The target is the exodeoxyribonuclease 7 small subunit from Candidatus Curtissbacteria.

Target sequence: MAKDFNFTKALSRLEEIVQKLEKQDLDLEESVNLLAEGLTLHKKCQDQLKHAQSKIDKLLSVKGGELK

Starting binder sequence: MSKEKMKEFEKKQDELQEQAISLFRRYKRIRKRGGDEEEAKEEIKKLNREAARVLAESTSVGASKVEYLAIAEEIAKEKEEEKE

Here is the predicted structure of the unmutated complex.
């Protein structure tokens, strides 16, 4: 029911893409599509990590102190 | 948690993103050229190896970033509980 962007699944797909690009005899369109898919997955991962980082930063900033 | 480490991860990922964009330009150039199929195959194979390296390095940096953010989240939760 909840459609989560799953980091584990995305990382596994990225590894698949890496192996295909390195090992298989791909034509131009296949190669471009795999790289584009890989970058899209990477971008989505980075966007979610940036969102999580912002939430954590706000929690730490509201406390008004810093950990040493 | 060290914010300097997060900046290092982000800088590396920016560099890898620029490399990936450059790879797209190289692929597009091959497509527009429409030249000798044998030369194009060898160039595509070379670009594919570079693309694999870029994606693999990006994935490794992303995994490390996830680990650091998970630790930072635990710290924020612990401080919230202690302060009440």

All structures and effects on binding described here are inferred by computation, and none has been measured.

## Mutant 1: F24W, I44M, N48V

In the starting binder, F24 on the first helix lies against target V32, L35, A36 and L39. On the second helix, I44 touches target L28, while N48 meets target L21 and hydrogen-bonds to target S31.

The mutant scores far below the start, which remains the working design. M44 keeps its contact, but W24 loses target V32, and V48 cannot make the hydrogen bond. Binder Y27 also leaves target L28 and S31, and binder A20 leaves target L39. Either the lost polar bond or the bulkier ring could be unsettling this end of the interface.

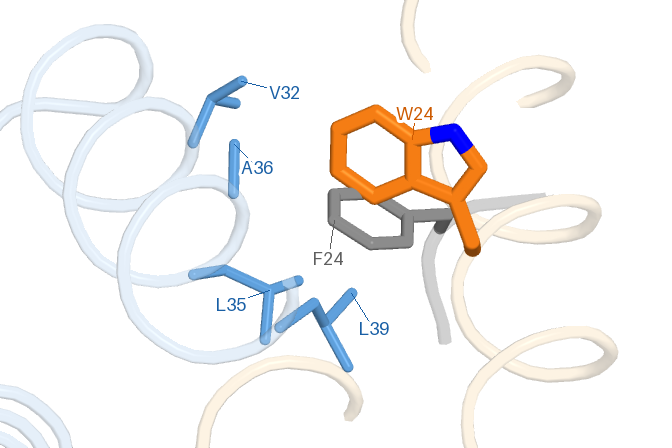
F24W beside target V32, L35, A36 and L39, with the old side chain gray, the new one orange and target residues blue. These views use one predicted model apiece and draw its polar contacts as dashes; the text follows the consensus of the predictions, so the two can differ.

## Mutant 2: E10R, R31L, K83I

Binder R31 rests on target L28 and forms a salt bridge with target E29. Neither E10 nor K83 has a lasting partner on the target.

The modelled interaction gets weaker, and the changes are dropped. L31 still meets target L28 but has no charge to pair with E29. Binder R10 stays free, and I83 reaches target K63. The missing salt bridge is a plausible cause, though it is not tested alone.

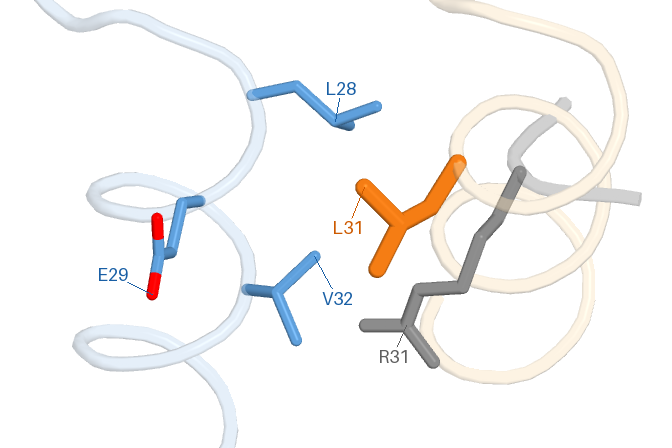
R31L with target L28, E29 and V32.

## Mutant 3: A20W, G62L

Two small binder residues grow. A20 touches target L39, and G62, with no side chain, only grazes target L49.

This mutant outperforms the start in silico and becomes the working design. W20 spreads over target L35, G38 and L39, while L62 reaches target L11, H42 and C45. Binder L55 gains target I17 and V18, although F24 loses target V32. Covering more nonpolar surface probably helps, but the share of each change is unknown.

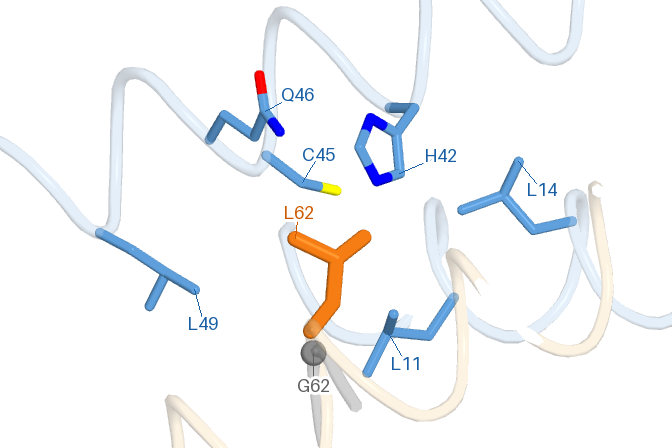
G62L among target L11, L14, H42, C45, Q46 and L49.

## Mutant 4: E10N, Y68F

Binder E10 and Y68 both lack a consistent contact with the target.

The mutant ranks level with the working design and is not kept. N10 and F68 are just as unengaged, which probably explains why removing a charge and a hydroxyl matters so little.

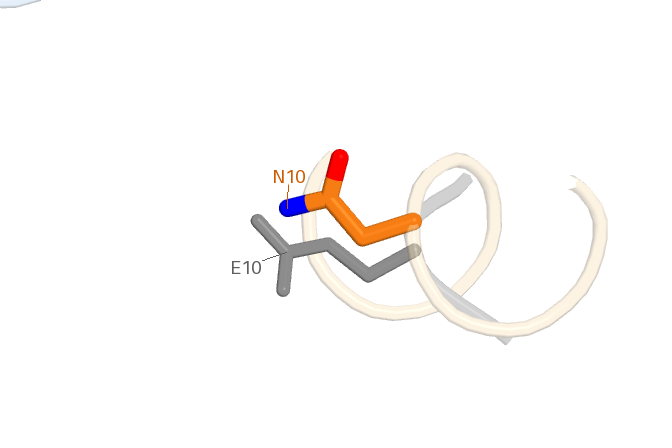
E10N, with no target residue near enough to draw.

## Mutant 5: N48K, I71V

Binder N48 sits against target L21 and hydrogen-bonds to target S31, whereas I71 has no regular partner.

The result ranks far worse, leaving the working design unchanged. K48 touches target Q24 and S31 and bonds to the backbone of target L26, but gives up both original interactions. V71 remains free. Suspicion therefore falls on position 48, where a long, charged lysine seems a poor substitute for a short, neutral amide.

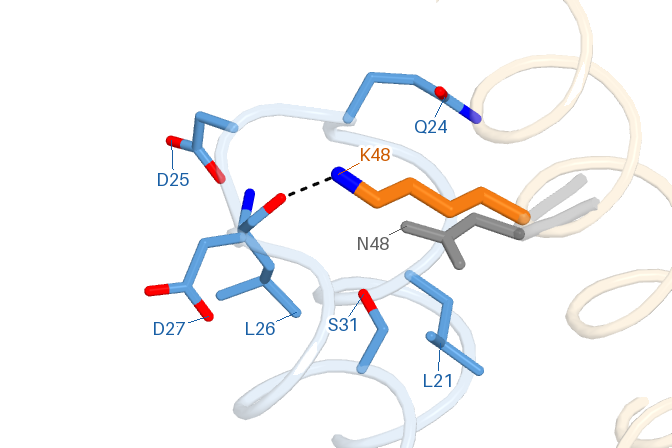
N48K near target L21, Q24, L26 and S31.

## Mutant 6: W20A, T59V, A72L

Binder W20, which covers target L35, G38 and L39, returns to alanine. T59 only brushes target L11, L14 and E15, and A72 is similarly marginal at target I56.

The modelled interaction gets stronger, and all three changes enter the working design. V59 settles against target L14, while L72 still only skims target I56. A20 keeps just target L39, and binder F24 regains target V32. Trading threonine's hydroxyl for a methyl plausibly suits the leucine opposite, though no change is isolated. The tryptophan is evidently dispensable in this combination, which retains L62.

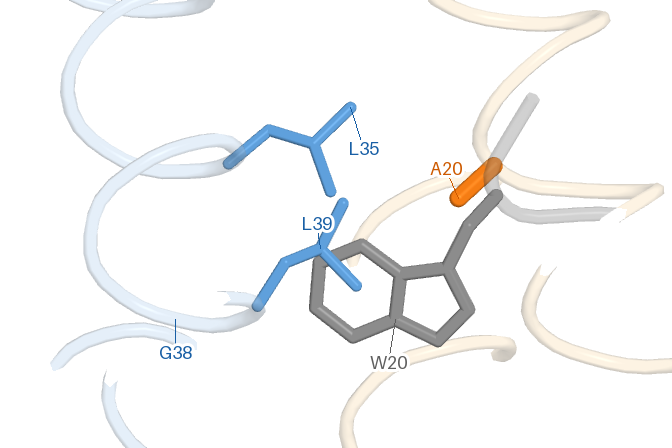
W20A opposite target L35, G38 and L39.

## Mutant 7: K3F, E10Y, A52K

Binder A52 fits against target V18 and E22. K3 and E10 make no persistent contact.

The mutant underperforms the working design in silico and is set aside. K52 keeps its neighbours and adds a salt bridge to target E22, Y10 hydrogen-bonds to target Q53, and F3 finds nothing. These gains do not explain the decline. Binder N48 does lose target L21, so the lysine may be crowding the site one helical turn away.

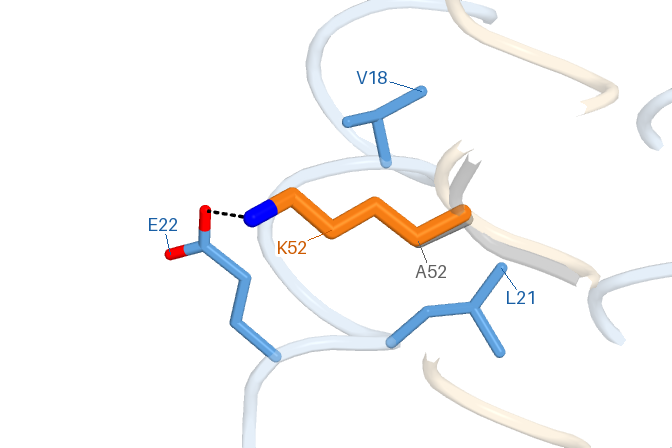
A52K with target V18, L21 and E22.

## Mutant 8: S58M, E80L

Binder S58 touches target H42, while E80, near the end of the second helix, has no stable contact.

The pair scores above the working design and is carried forward. M58 spans target L39 and H42. L80 just grazes target K63, to which binder K79 now makes a backbone hydrogen bond. Methionine's longer, nonpolar side chain probably fills space that serine leaves open, although the helix end may also contribute.

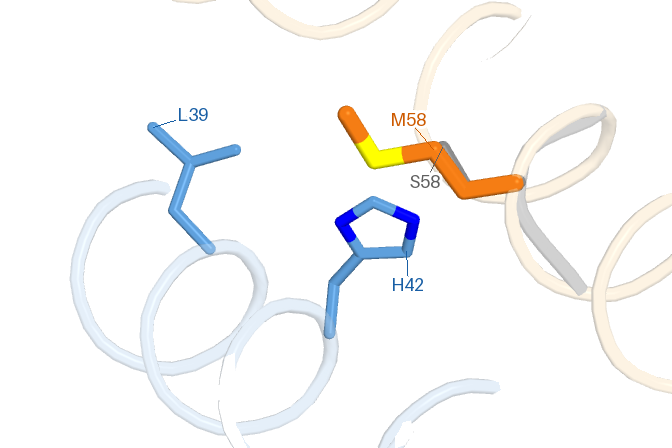
S58M against target L39 and H42.

## Mutant 9: E10N, F24K, A56S

Binder F24 covers target V32, L35, A36 and L39, A56 meets target V18, and E10 brushes target Q53.

The ranking hardly moves, so the working design stands. K24 retains only target L39, S56 keeps target V18, and N10 is free. The contacts do not explain why so much packing can be lost without cost, but the aromatic ring appears less essential than its footprint suggests.

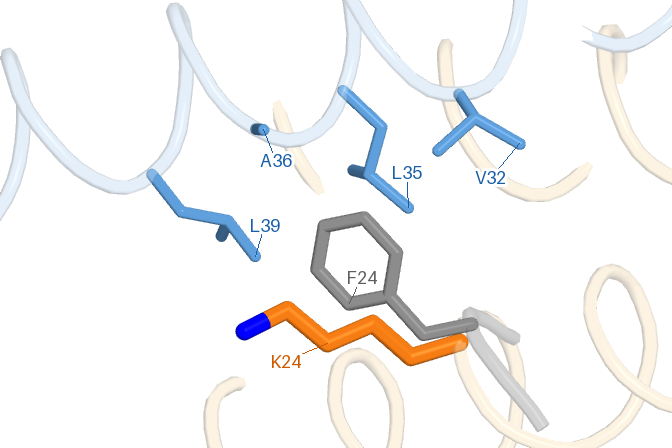
F24K facing target V32, L35, A36 and L39.

## Mutant 10: K65Y, Y68F

Binder K65 lies along target L49, and Y68 has no settled partner.

The modelled interaction is essentially unchanged, and neither change is kept. Y65 meets the same leucine, F68 skims target Q53, and binder M58 loses target L39. Lysine's hydrocarbon stem may already supply what a ring can offer here.

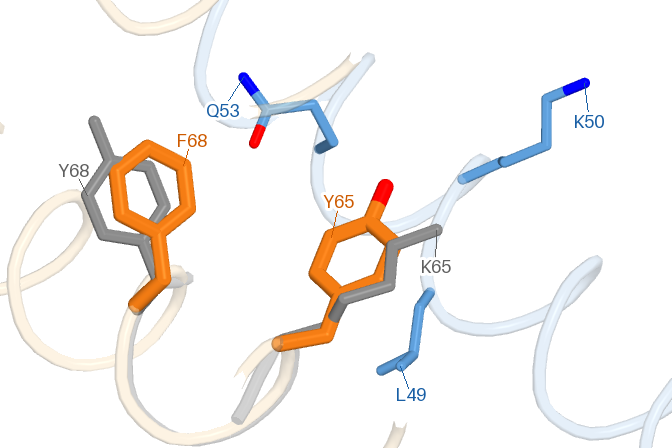
K65Y and Y68F near target L49, K50 and Q53.

## Mutant 11: E10N, L69Q

Binder L69 nestles among target L49, Q53 and I56, while E10 lies at the fringe of target Q53.

This mutant ties with the working design and does not replace it. Q69 keeps target I56 and hydrogen-bonds to target Q53 and the backbone of target L49. N10 is unengaged. The new bonds may only repay the cost of taking an amide out of water.

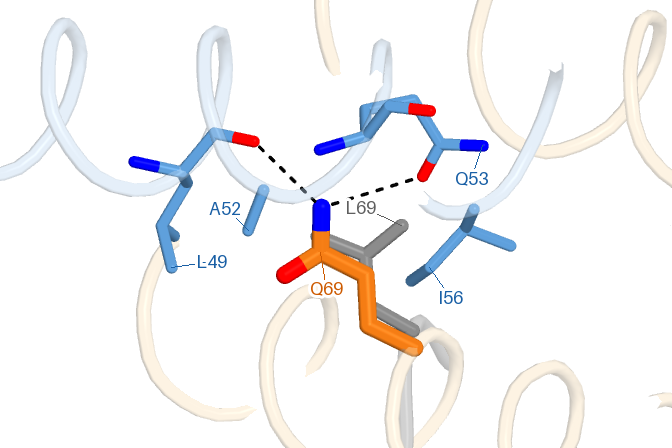
L69Q among target L49, A52, Q53 and I56.

## Mutant 12: L55V, K65Y

Binder L55 contacts target L35 and G38, and K65 contacts target L49.

The mutant ranks neither better nor worse, and is not adopted. V55 switches to target L14 and V18. Y65 keeps target L49 and adds a hydrogen bond to target Q53, while binder Q17 takes over from M58 at target L39. Position 55 seems to have nonpolar partners on either side, letting one patch substitute for another.

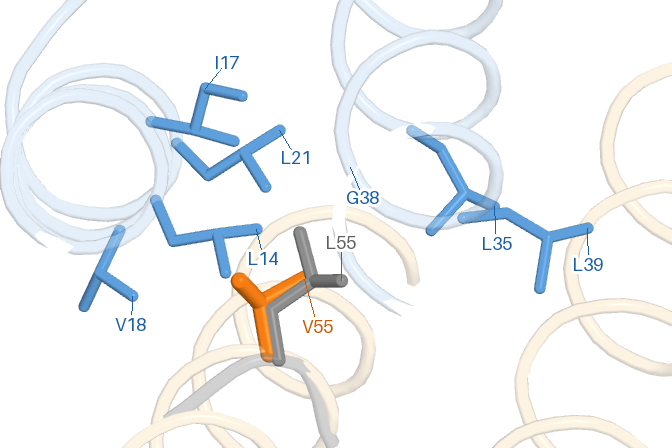
L55V with target L14, V18, L35, G38 and their neighbours.

## Mutant 13: K3M, F24L

Binder K3 is free of regular contacts, and F24 rests across target V32, L35, A36 and L39.

Performance in silico is about equal, so the working design stays. L24 holds target L35 and A36, and M3 lightly brushes target Q53 and D57. Binder Q17 gains target L39 and H42 as M58 leaves the former. A smaller hydrophobic residue seems sufficient at 24.

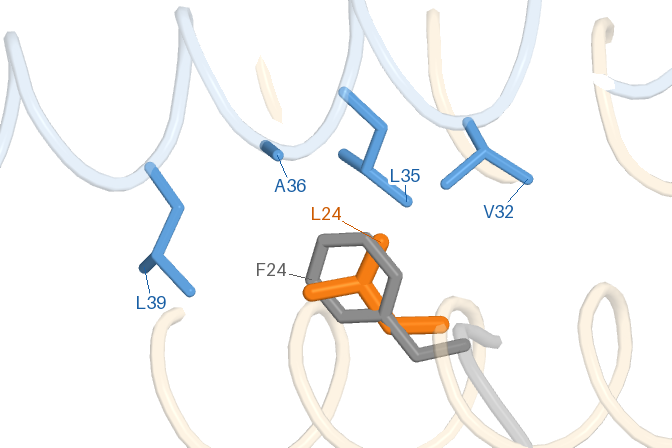
F24L beside target V32, L35, A36 and L39.

## Mutant 14: M1S, K79E

Binder M1 has no lasting target contact. K79 leans on target K63 and makes a backbone hydrogen bond to it.

The mutant scores on a par with the working design and is not retained. S1 stays free, and E79 only grazes target L60 and K63, with neither the hydrogen bond nor a new salt bridge. This peripheral contact probably contributes little.

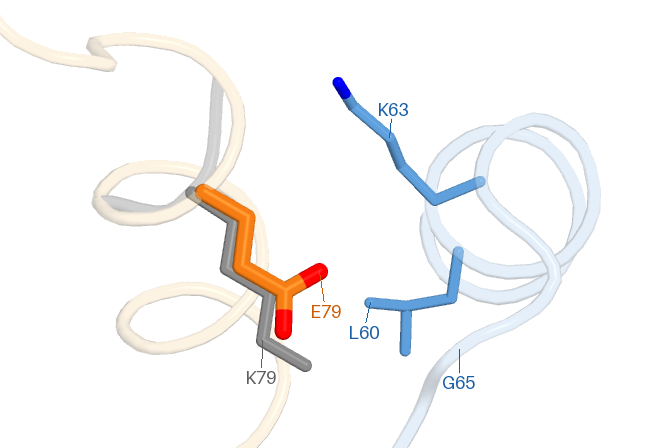
K79E near target L60, K63 and G65.

## Mutant 15: M6S, A51T

Binder M6 touches target Q53, and A51 only just reaches target L21 and L35.

No clear difference in ranking emerges, and both changes are left behind. S6 hydrogen-bonds to target Q53, and T51 meets both leucines more fully. However, binder L55 loses target L35 and M58 loses target L39, so gains and losses may cancel.

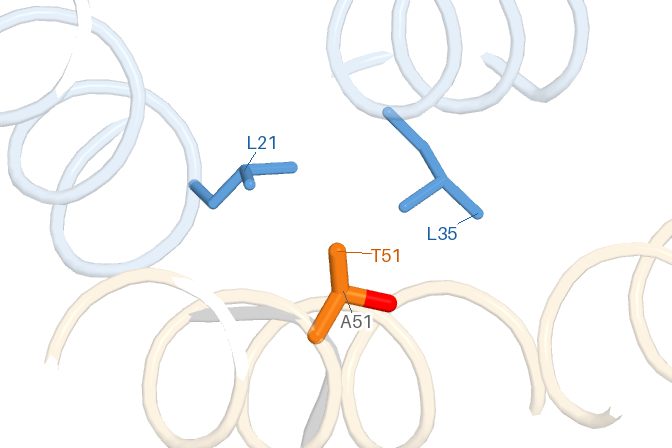
A51T with target L21 and L35.

## Mutant 16: S2N, I44V

Binder I44 sits on target L28, while S2 has no consistent partner.

The modelled interaction holds steady, as does the working design. V44 still reaches the leucine and N2 remains free, though binder Q13 loses its packing against target H42. The shorter branched side chain apparently does the same job.

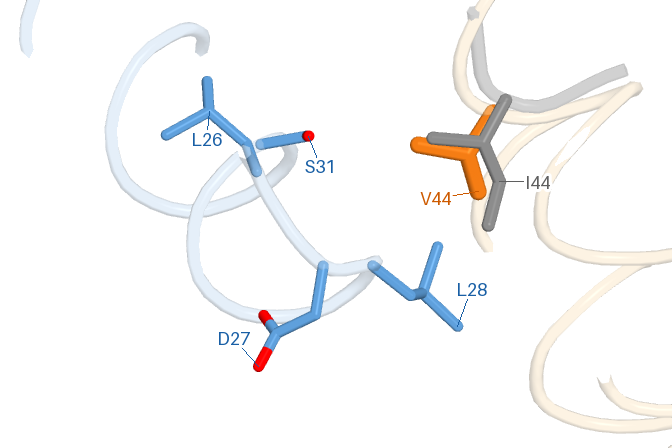
I44V beside target L26, D27, L28 and S31.

## Mutant 17: F24L, K79E

Binder F24 spans target V32, L35, A36 and L39, and K79 engages target K63.

Together the changes rank alongside the working design, which is retained. L24 keeps only target L35, and E79 merely skims target L60. Binder M58 loses target L39, but Q17 picks up target L39, H42 and K43, possibly in compensation. This agrees with the earlier tolerance of both changes.

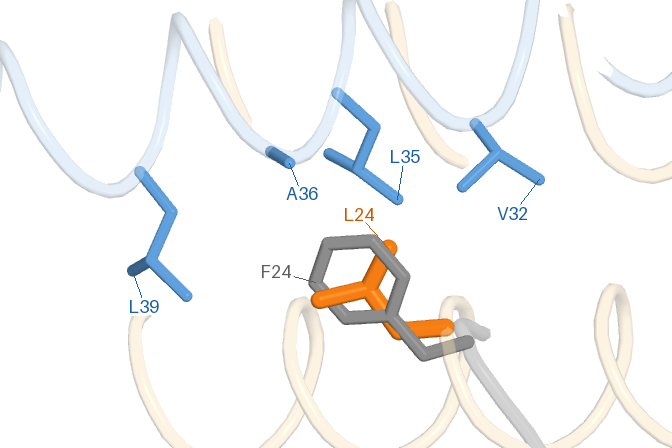
F24L opposite target V32, L35, A36 and L39.

## Mutant 18: M6A, N48K, K79E

Binder M6 meets target Q53, and K79 meets target K63. N48 touches target L21 and hydrogen-bonds to target S31.

The mutant scores below the working design and is discarded. A6 and E79 still touch their partners. K48 again trades asparagine's interactions for a bond to the backbone of target L26. New polar contacts elsewhere, including a salt bridge from binder E10 to target K50, do not make up the deficit. Since K79E and a small residue at 6 are tolerated in other mutants, N48K is the likeliest cause.

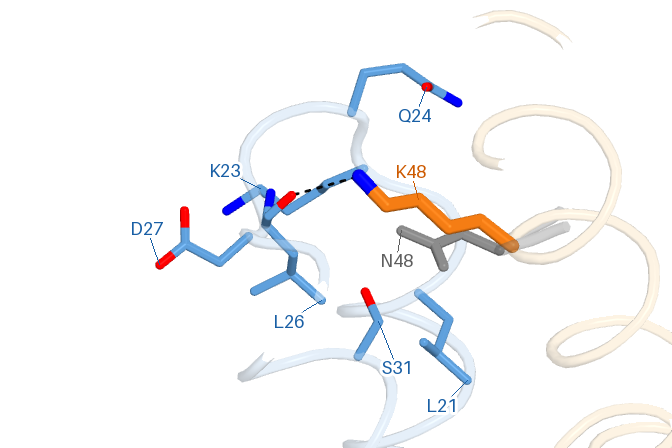
N48K among target L21, Q24, L26, D27 and S31.

## The resulting design

Mutant 8 is the best overall, carrying S58M, T59V, G62L, A72L and E80L. It ranks far better than the start, and its interface is predicted with confidence.

Final binder sequence: MSKEKMKEFEKKQDELQEQAISLFRRYKRIRKRGGDEEEAKEEIKKLNREAARVLAEMVSVLASKVEYLAILEEIAKEKLEEKE

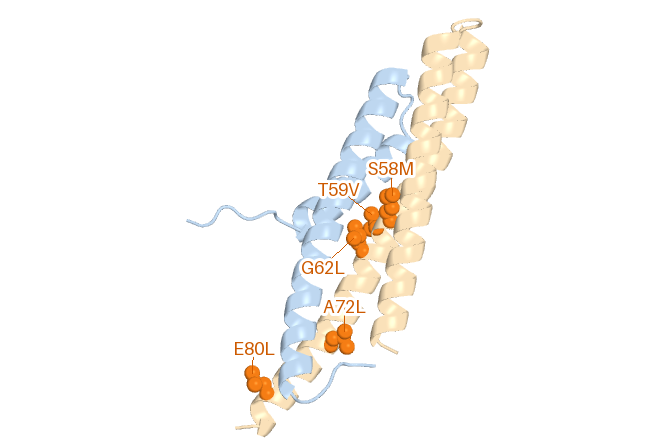
The whole final complex, with the target pale blue, the binder pale orange and side chains that differ from the start as orange spheres.

## What the predictions favor

The predictions favor nonpolar side chains along the middle of the binder's second helix: M58 against target L39 and H42, V59 against target L14, and L62 among target L11, H42, C45 and Q46. Each arrives with other changes, so its individual value is an inference. Binder L72 and L80 come with the same gains but make only marginal contact.

Position 48 appears to need a short, neutral hydrogen-bonding residue. Asparagine pairs with target S31 beside target L21, and every mutant replacing it ranks worse. The predictions also support, on thinner evidence, keeping arginine at 31 opposite target E29 and a small residue at 52. Binder Y27, Q13, V66 and A76 provide further contacts, but are untested.

There is more latitude elsewhere on the binder. Leucine or lysine at 24, valine at 44 or 55, tyrosine at 65, glutamine at 69 and glutamate at 79 all appear in mutants with little change in predicted binding. The changes to avoid are lysine at 48 and, less certainly, valine at 48, tryptophan at 24, leucine at 31 and lysine at 52. Extra hydrogen bonds and salt bridges do not reliably help; the better-ranked designs extend nonpolar packing while preserving the polar pairs with target S31 and E29.